Acetyl-coenzyme A synthetase and a 72-residue minibinder: a walk through the substitutions

The target is acetyl-coenzyme A synthetase.

Target sequence: MDDVINVSGHRMGTAEVESALVLHEHVAEAAVVGYPHDIKGQGIYAYVTLNTGVEATDELRKILVQLVRKEIGPIASPDVIQWAPGLPKTRSGKIMRRILRKIAANETEGLGDTSTLADPSVVDDLIANRANQ

Starting binder sequence: SPSKEEVAEYIFRKYGLRIEWEEEGDIYTGRAVFYEVINGILYKGVLLVDYNALTRTYIIRLFRLALRRLNQ

Predicted starting complex, target first:
């Protein structure tokens, strides 16, 4: 099994955390971004979509954090997990992480034109349910 | 140094997995979720590939989580 051939920087870390989260059988998808953190300077913010019928509990949140720690290491532990029934996607299905990053940073006035989103109401829901204070 | 398309072909030949690329700046990310059974244990797996278009380099990571032992 090939593991790693080359490291190209910061981007690889968020994609690895997303992949580790998706390993859990109840996780449908995950999107991970960085955000300003009062103590660490920069923290790891994860948006997690659960499979239909799965309850979003604090116990599951802890399990997911431990899964990432086990698969990657303690430094990759998500600082925040926000439950997300849907993620902002283009009409082609690409997750718009720029929007997710701005929400995690509480920079919602700078979101710009959302007309390319398949469902703009997802953004309003994510803003309303932002997990960090 | 291979192109993004050559990397995708390599992944398909080696793993039988089809990926779709997602661009984030200068990085293309491909991901595939799969299931397999090894020695009677069911695993969920994720293949991740990051391709740097500037350097024409890439990283493949494979993650597996054991879900349950099948009856044996």
């Amino acid at each position: 099994m090939d593991d790693v051939i080359n490291v190209s920087g910061h981007r690889m870390g968020t994609a690895e955390v997303e992949s580790a989260l998706v390993l859990h059988e109840h996780v449908a998808e995950a999107a991970v971004v960085g955000y300003p953190h009062d103590i660490k300077g920069q923290g790891i913010y994860a948006y997690v979509t659960l499979n239909t019928g799965v309850e979003a509990t604090d116990e599951l949140r802890k399990i997911l954090v431990q899964l990432v720690r086990k698969e990657i290491g303690p430094i990759a532990s998500p600082d925040v997990i926000q439950w997300a029934p849907g993620l902002p996607k283009t009409r082609s299905g690409k997750i718009m992480r720029r929007i997710l990053r701005k929400i995690a940073a509480n920079e919602t006035e700078g979101l710009g034109d959302t007309s390319t989103l398949a469902d703009p109401s997802v953004v309003d829901d994510l803003i309303a349910n932002r997990a960090n204070q | 140094s291979p192109s993004k398309e050559e990397v995708a072909e390599y992944i398909f030949r080696k793993y039988g997995l089809r990926i779709e690329w997602e661009e984030e700046g200068d990085i293309y990310t491909g991901r595939a979720v799969f299931y397999e059974v090894i020695n009677g244990i069911l695993y969920k797996g994720v293949l991740l590939v990051d391709y740097n278009a500037l350097t024409r380099t890439y990283i493949i990571r494979l993650f597996r989580l054991a879900l349950r032992r099948l009856n044996q």

Every structure and every change in binding described here is the output of a computational model; none of it has been observed in an experiment.

1. The first mutant carries K14R/R31K. Lys14, on the binder's helix 1, has no steady contact with the target. Arg31, on strand 2, is busy: its side chain hydrogen-bonds to the backbone of target Ala15 and to Ser19 and forms a salt bridge with Glu18, although target Arg97, of like charge, is close by. The mutant comes out far behind the starting sequence in the prediction, so the start remains the parent sequence. The model gives no reliable placement for either new residue. Lysine keeps the positive charge but has fewer hydrogen-bonding groups than arginine, which may matter where one side chain serves several partners.

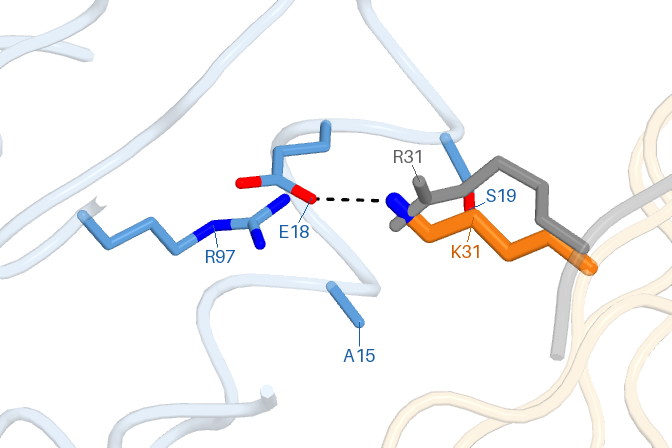
Close-up of R31K in the binder, with the old side chain in gray, the new one in orange and target residues Ala15, Glu18, Ser19 and Arg97 in blue. These views use one predicted model apiece and draw its polar contacts as dashes; the text counts only contacts that most of the models share.

2. The next mutant is D50R/I59R. Asp50, on strand 3, only grazes target Met12 and Ala15, while Ile59, on strand 4, packs against Asn6, Val7 and Met12. In silico this mutant outperforms the starting sequence, and both substitutions are carried forward. Arg50 now forms a salt bridge with target Glu16; Arg59 finds no steady partner. The binder also shifts on the target: Lys44 adds a hydrogen bond to the backbone of Val27, while Glu24, Thr57 and Arg61 lose earlier contacts. Swapping a negative for a positive charge near Glu16 probably helps, but the shift and the pairing leave each substitution's share unknown.

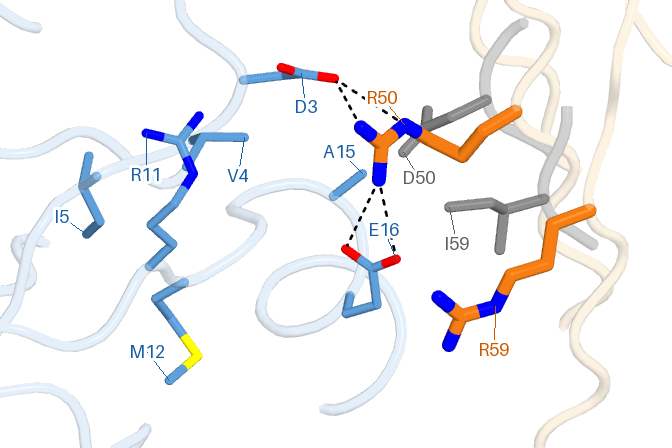
Close-up of D50R/I59R in the binder, with target residues including Asp3, Met12, Ala15 and Glu16.

3. E24L/G45W comes next. In the new parent sequence, Glu24 on strand 1 packs against target Met1 and shares a backbone-to-backbone hydrogen bond with it. Gly45, on strand 3, makes only slight contact with Leu23. The predicted effect is strongly negative, and the parent sequence stands. No trustworthy pose emerges, so there are no new contacts to read. Trading glycine, which has no side chain, for bulky tryptophan could crowd the interface, but the loss of Glu24's charge came at the same time, and the model does not separate the two.

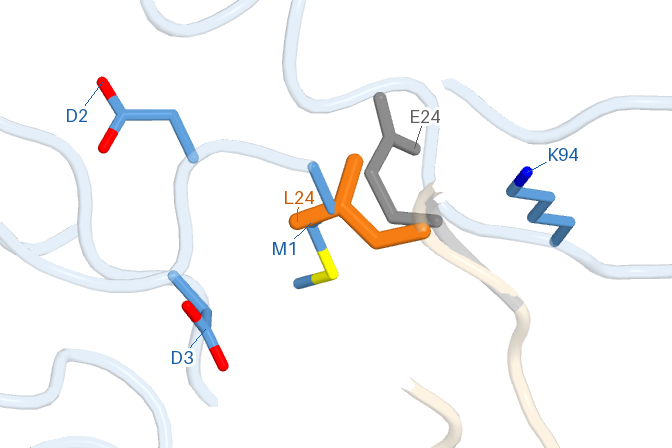
Close-up of E24L in the binder, laid onto the earlier design's pose, with target residues Met1, Asp2, Asp3 and Lys94.

4. V46I/L48T alters two neighbors on strand 3. Val46 packs against target Ser19, Val22 and Leu23; Leu48 packs against Ala15 and Glu16. The mutant underperforms the parent sequence in silico by a wide margin and is not kept. Again the model settles on no dependable arrangement for the new side chains. Threonine is smaller and more polar than leucine, so it probably fills the space beside Ala15 less well, though the added bulk of Ile46 cannot be ruled out as a cause.

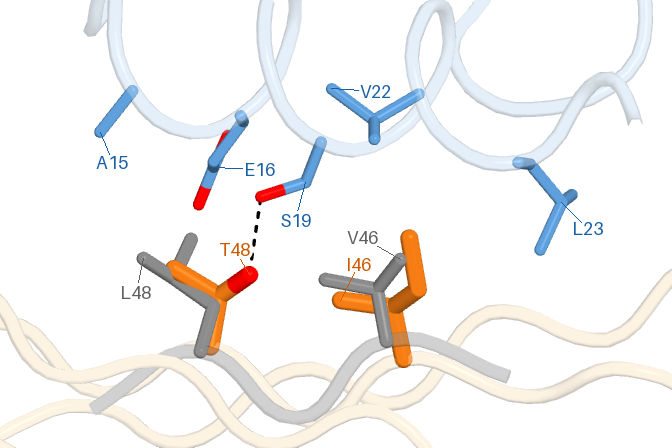
Close-up of V46I/L48T in the binder, with target residues Ala15, Glu16, Ser19, Val22 and Leu23.

5. In T29I/R64K, the first substitution is on strand 2, where Thr29 has only a light touch on target Ala15. The second is on strand 4, where Arg64 lies at the edge of Leu23 and Glu71. This mutant comes out ahead of the parent sequence in the prediction, and both changes are carried forward. Ile29 now packs properly against Ala15, Lys64 keeps the same slight contacts as its predecessor, and Val46 loses its packing on Leu23. A larger, nonpolar side chain beside an alanine is a plausible source of the gain, although the two substitutions were not tested apart.

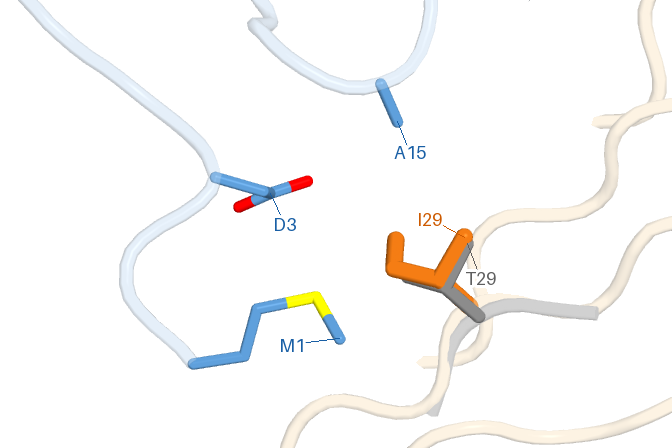
Close-up of T29I in the binder, with target residues Met1, Asp3 and Ala15.

6. K44F/R59I follows. Lys44, on strand 3, reaches the backbone of target Val22, His24 and Val27 through side-chain hydrogen bonds and also packs against Val22 and Leu23. Arg59 still has no steady contact, and this substitution restores the isoleucine of the starting sequence. The predicted effect is negative and large, so the parent sequence is unchanged. The new side chains have no confident placement. Phenylalanine's side chain cannot make hydrogen bonds like those of Lys44, which is a likely part of the problem.

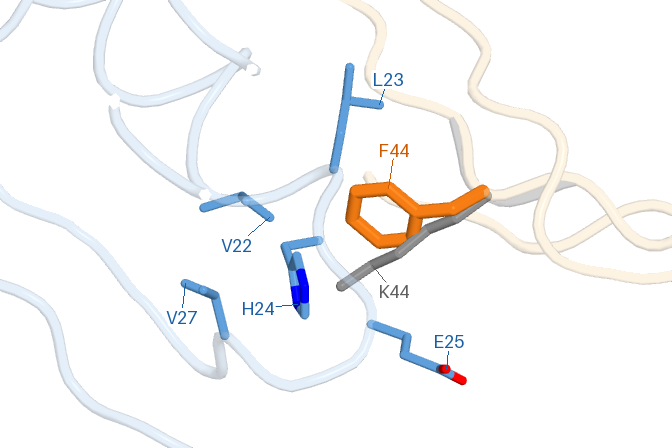
Close-up of K44F in the binder, laid onto the earlier design's pose, with target residues Val22, Leu23, His24, Glu25 and Val27.

7. L48W/R59Q returns to Leu48, which packs against target Ala15 and Glu16, and to Arg59, which touches nothing steadily. The mutant falls far behind the parent sequence in the prediction and is dropped. Yet Trp48 gains a contact, packing against Ser19 as well as Ala15 and Glu16, and Gln59 is as idle as Arg59 was. Elsewhere, Glu22 loses its salt bridge with Arg97 and Lys44 its packing on Val22, while Ile29, Val46 and Arg50 pick up contacts. Perhaps the bulky tryptophan disturbs its surroundings; a longer contact list does not mean a better prediction.

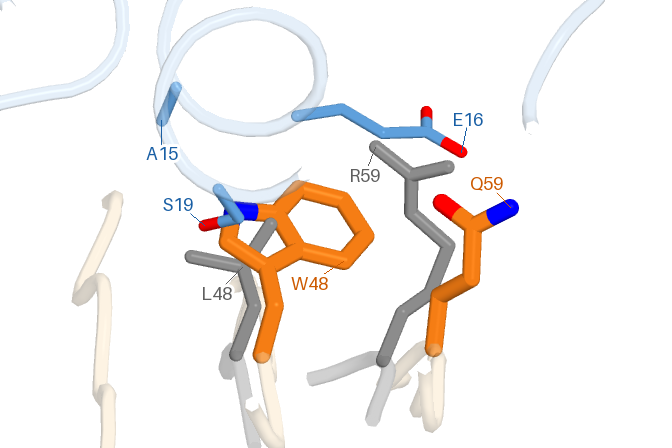
Close-up of L48W/R59Q in the binder, with target residues Ala15, Glu16 and Ser19.

8. R50Y/R68T removes two positive charges. Arg50 is now modelled in a salt bridge with target Asp3, and Arg68, on strand 4, in one with Glu25. In silico the mutant does much worse than the parent sequence, which therefore stays. Tyr50 packs against Glu16, and Thr68 has no steady contact. Arg59 and Arg61 each form a salt bridge with Glu16, but these do not rescue the prediction. The simplest inference is that uncharged residues cannot replace the two lost salt bridges.

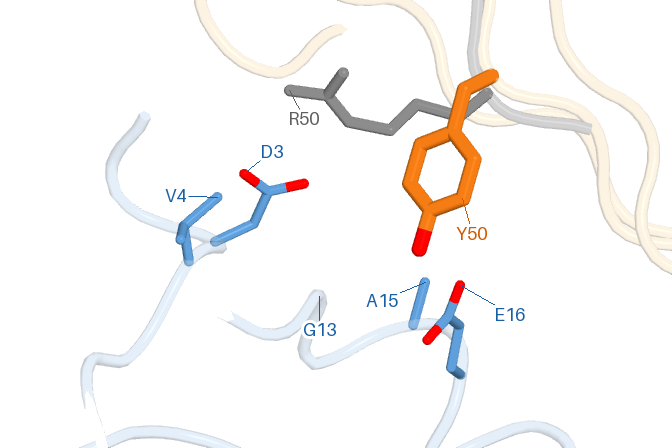
Close-up of R50Y in the binder, with target residues including Asp3, Ala15 and Glu16.

9. E22F/R50E also targets charges. Glu22, on strand 1, pairs with target Arg97, and Arg50 pairs with Asp3. The predicted effect is strongly negative, and neither substitution is kept. Phe22 and Glu50 both end up without steady contacts. Glu23 takes over a salt bridge with Arg97, Arg59 gains one with Glu16 and Val46 packs on Leu23, whereas Phe63 loses its packing on Glu16. Phenylalanine has no charge to offer Arg97, and glutamate at position 50 puts a negative charge in an acidic neighborhood; both probably hurt.

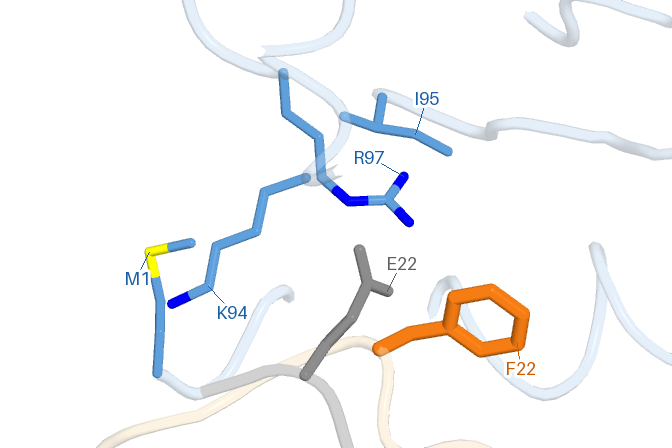
Close-up of E22F in the binder, with target residues Met1, Lys94, Ile95 and Arg97.

10. R59T/R61S shortens two arginines on strand 4. Arg59 has no steady contact; the side chain of Arg61 hydrogen-bonds to the backbone of target Glu71. The mutant comes out far behind in the prediction, leaving the parent sequence in place. Neither Thr59 nor Ser61 holds a steady contact, and the one gain is Val46 packing on Leu23. Serine is probably too short to replace Arg61's reach, but Thr59 changed alongside it.

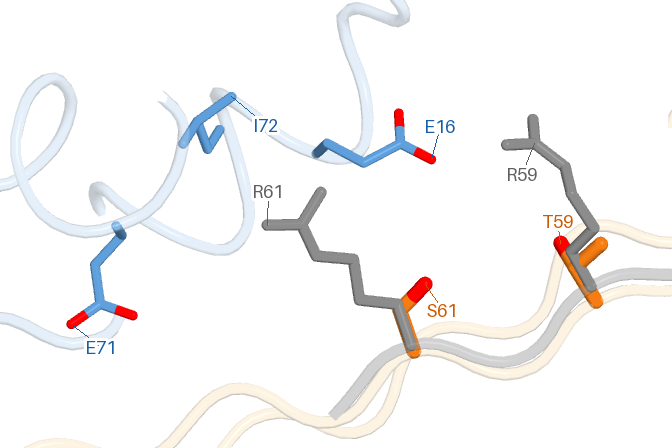
Close-up of R61S/R59T in the binder, with target residues Glu16, Glu71 and Ile72.

11. L48Y/K64Y places a tyrosine at each of two sites. Leu48 packs against target Ala15 and Glu16, and Lys64 lightly touches Leu23 and Glu71. The mutant greatly underperforms the parent sequence in silico and is set aside. The model offers no pose to trust, so the new contacts are unknown. Tyrosine is larger and more polar than leucine, which may suit the space by Ala15 poorly; Tyr64 also gives up a positive charge near Glu71.

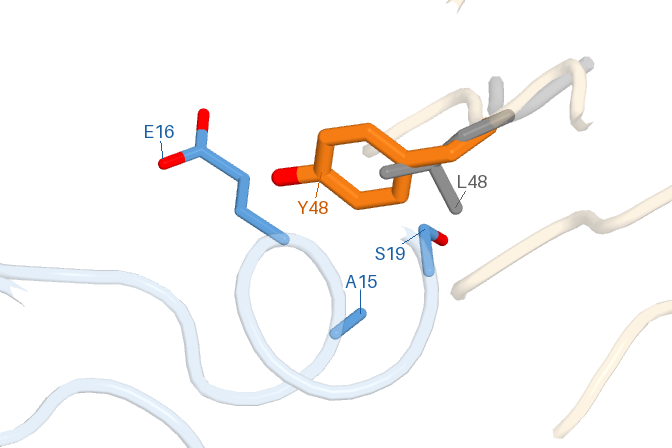
Close-up of L48Y in the binder, with target residues Ala15, Glu16 and Ser19.

12. R59M/K64E changes strand 4 again. Arg59 has no steady partner, and Lys64 grazes target Leu23 and Glu71. The prediction puts this mutant far behind the parent sequence, which is retained. Locally little changes: Met59 is without contact, and Glu64 grazes the same two residues. Val46 gains packing on Leu23, but Arg50 loses its salt bridge with Asp3. A negative charge facing Glu71 is likely unfavorable, though such slight contacts do not fully explain so large a drop.

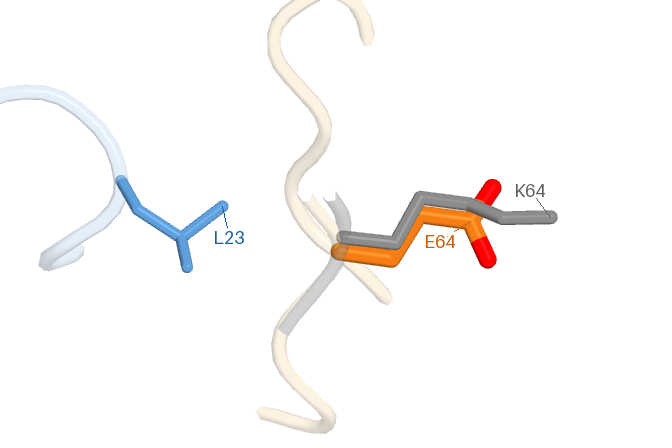
Close-up of K64E in the binder, with target residue Leu23.

13. R31S/K44S trims two long, charged side chains. Arg31 has its salt bridge with target Glu18, with Arg97 still nearby, and Lys44 hydrogen-bonds to the backbone of Val22, His24 and Val27 while packing on Val22 and Leu23. The predicted effect is negative by a large margin, and the parent sequence holds. No confident arrangement is available for either serine. Serine is short and uncharged, so it can hardly keep the salt bridge at 31 or the reach of Lys44.

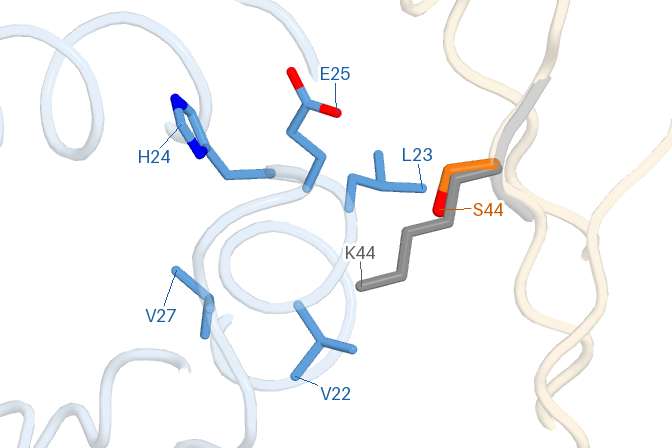
Close-up of K44S in the binder, laid onto the earlier design's pose, with target residues Val22, Leu23, His24, Glu25 and Val27.

14. E24D/I27V makes two conservative changes. The side chain of Glu24 hydrogen-bonds to the backbone of target Met1 and packs against that residue; Ile27, on strand 2, has no steady contact. In the prediction the mutant is about level with the parent sequence, and the substitutions are not carried forward. Asp24 now hydrogen-bonds to the backbone of Asp3 but sits close to the like charges of Asp2 and Asp3, while Val27 is as free of contact as Ile27. One hydrogen bond replacing another fits a near-neutral result.

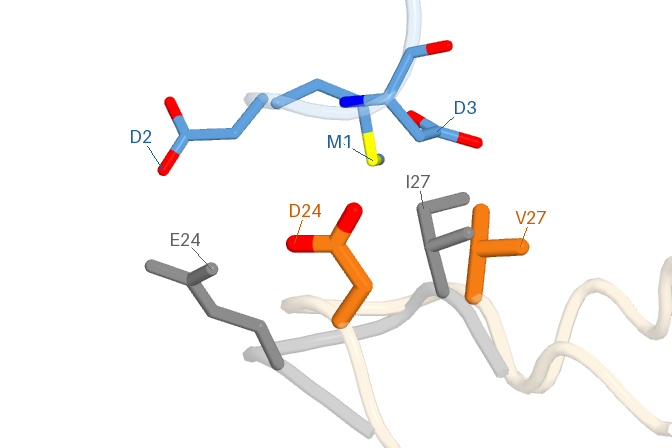
Close-up of E24D/I27V in the binder, with target residues Met1, Asp2 and Asp3.

15. I29T/G45K restores the starting threonine at 29, where Ile29 packs against target Ala15, and puts lysine at 45, where glycine barely meets Leu23. The mutant comes out plainly behind in the prediction, so the parent sequence keeps Ile29 and Gly45. Thr29 falls back to a glancing contact with Ala15, and Lys45 does no more than glycine did. Val46 gains packing on Leu23, while Lys44 and Leu65 each lose a packing contact. The smaller, more polar threonine probably gives up useful nonpolar contact.

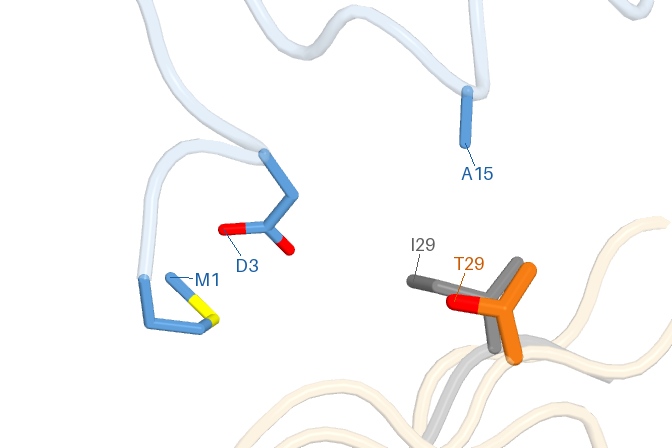
Close-up of I29T in the binder, with target residues Met1, Asp3 and Ala15.

16. I29T/R31L pairs the same reversal with a change at Arg31, which forms a salt bridge with target Glu18 near Arg97. Here too the predicted effect is plainly negative, and the parent sequence is kept. Thr29 only brushes Asp2 and Ala15, and Leu31 packs on Ser19. Arg50 moves its salt bridge from Asp3 to Asp2, and Lys44 and Phe63 lose some packing. Leucine escapes the like charge of Arg97 but cannot pair with Glu18, which probably costs more than it saves.

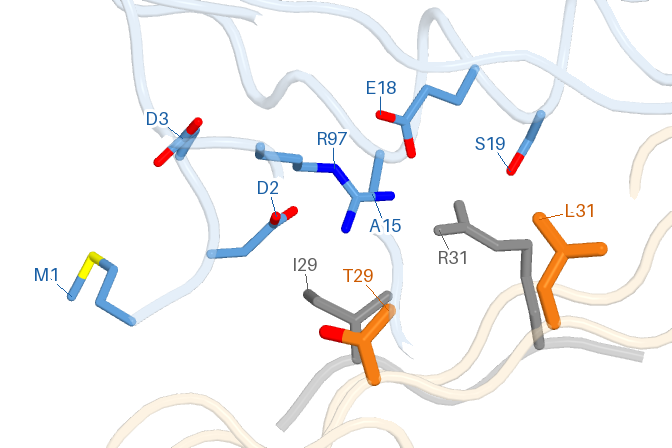
Close-up of R31L/I29T in the binder, with target residues including Asp2, Ala15, Glu18, Ser19 and Arg97.

The best design overall is therefore the starting sequence with D50R/I59R and T29I/R64K, and it comes out far ahead of the start in the prediction.

Final binder sequence: SPSKEEVAEYIFRKYGLRIEWEEEGDIYIGRAVFYEVINGILYKGVLLVRYNALTRTYRIRLFKLALRRLNQ

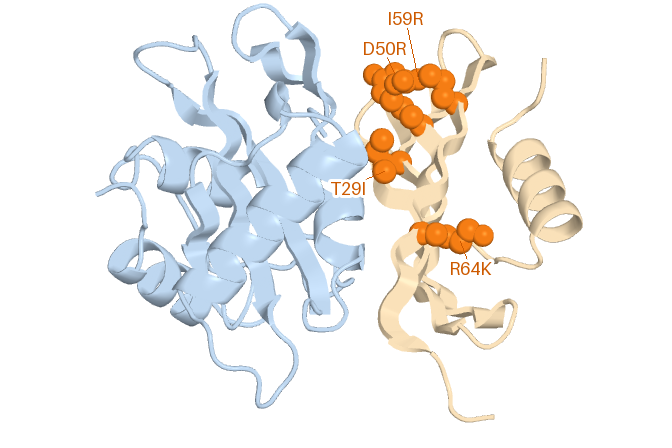
The whole final complex, with the target in pale blue, the binder in pale orange and the side chains that differ from the start shown as orange spheres.

What does this target want from a binder? The predictions favor positive side chains facing its acidic residues: Arg50 toward Asp3, Arg31 toward Glu18 and Arg68 toward Glu25. At 31, lysine, serine and leucine all fall behind, so charge alone does not seem to be enough. Glu22 supplies the opposite charge for Arg97. Lys44 and Arg61 call for long side chains that can hydrogen-bond to the target's backbone.

Between these polar contacts, the predictions favor nonpolar side chains of fitting size: Ile29 and Leu48 beside Ala15, and Val46 along Ser19 and Val22. Threonine, tryptophan and tyrosine all do badly at 48. Phe63, Leu65 and Leu67 also pack on the target, but they were never varied.

What to avoid, on this evidence, is negative charge at 50 or 64, short or aromatic replacements for Lys44, and large side chains at Gly45. Position 24 looks more forgiving, since aspartate does about as well as glutamate. Arg59 remains a puzzle: every replacement falls behind, yet it makes no steady contact itself. Because substitutions always came in pairs, all of these lessons are leanings, and single changes would be needed to settle them.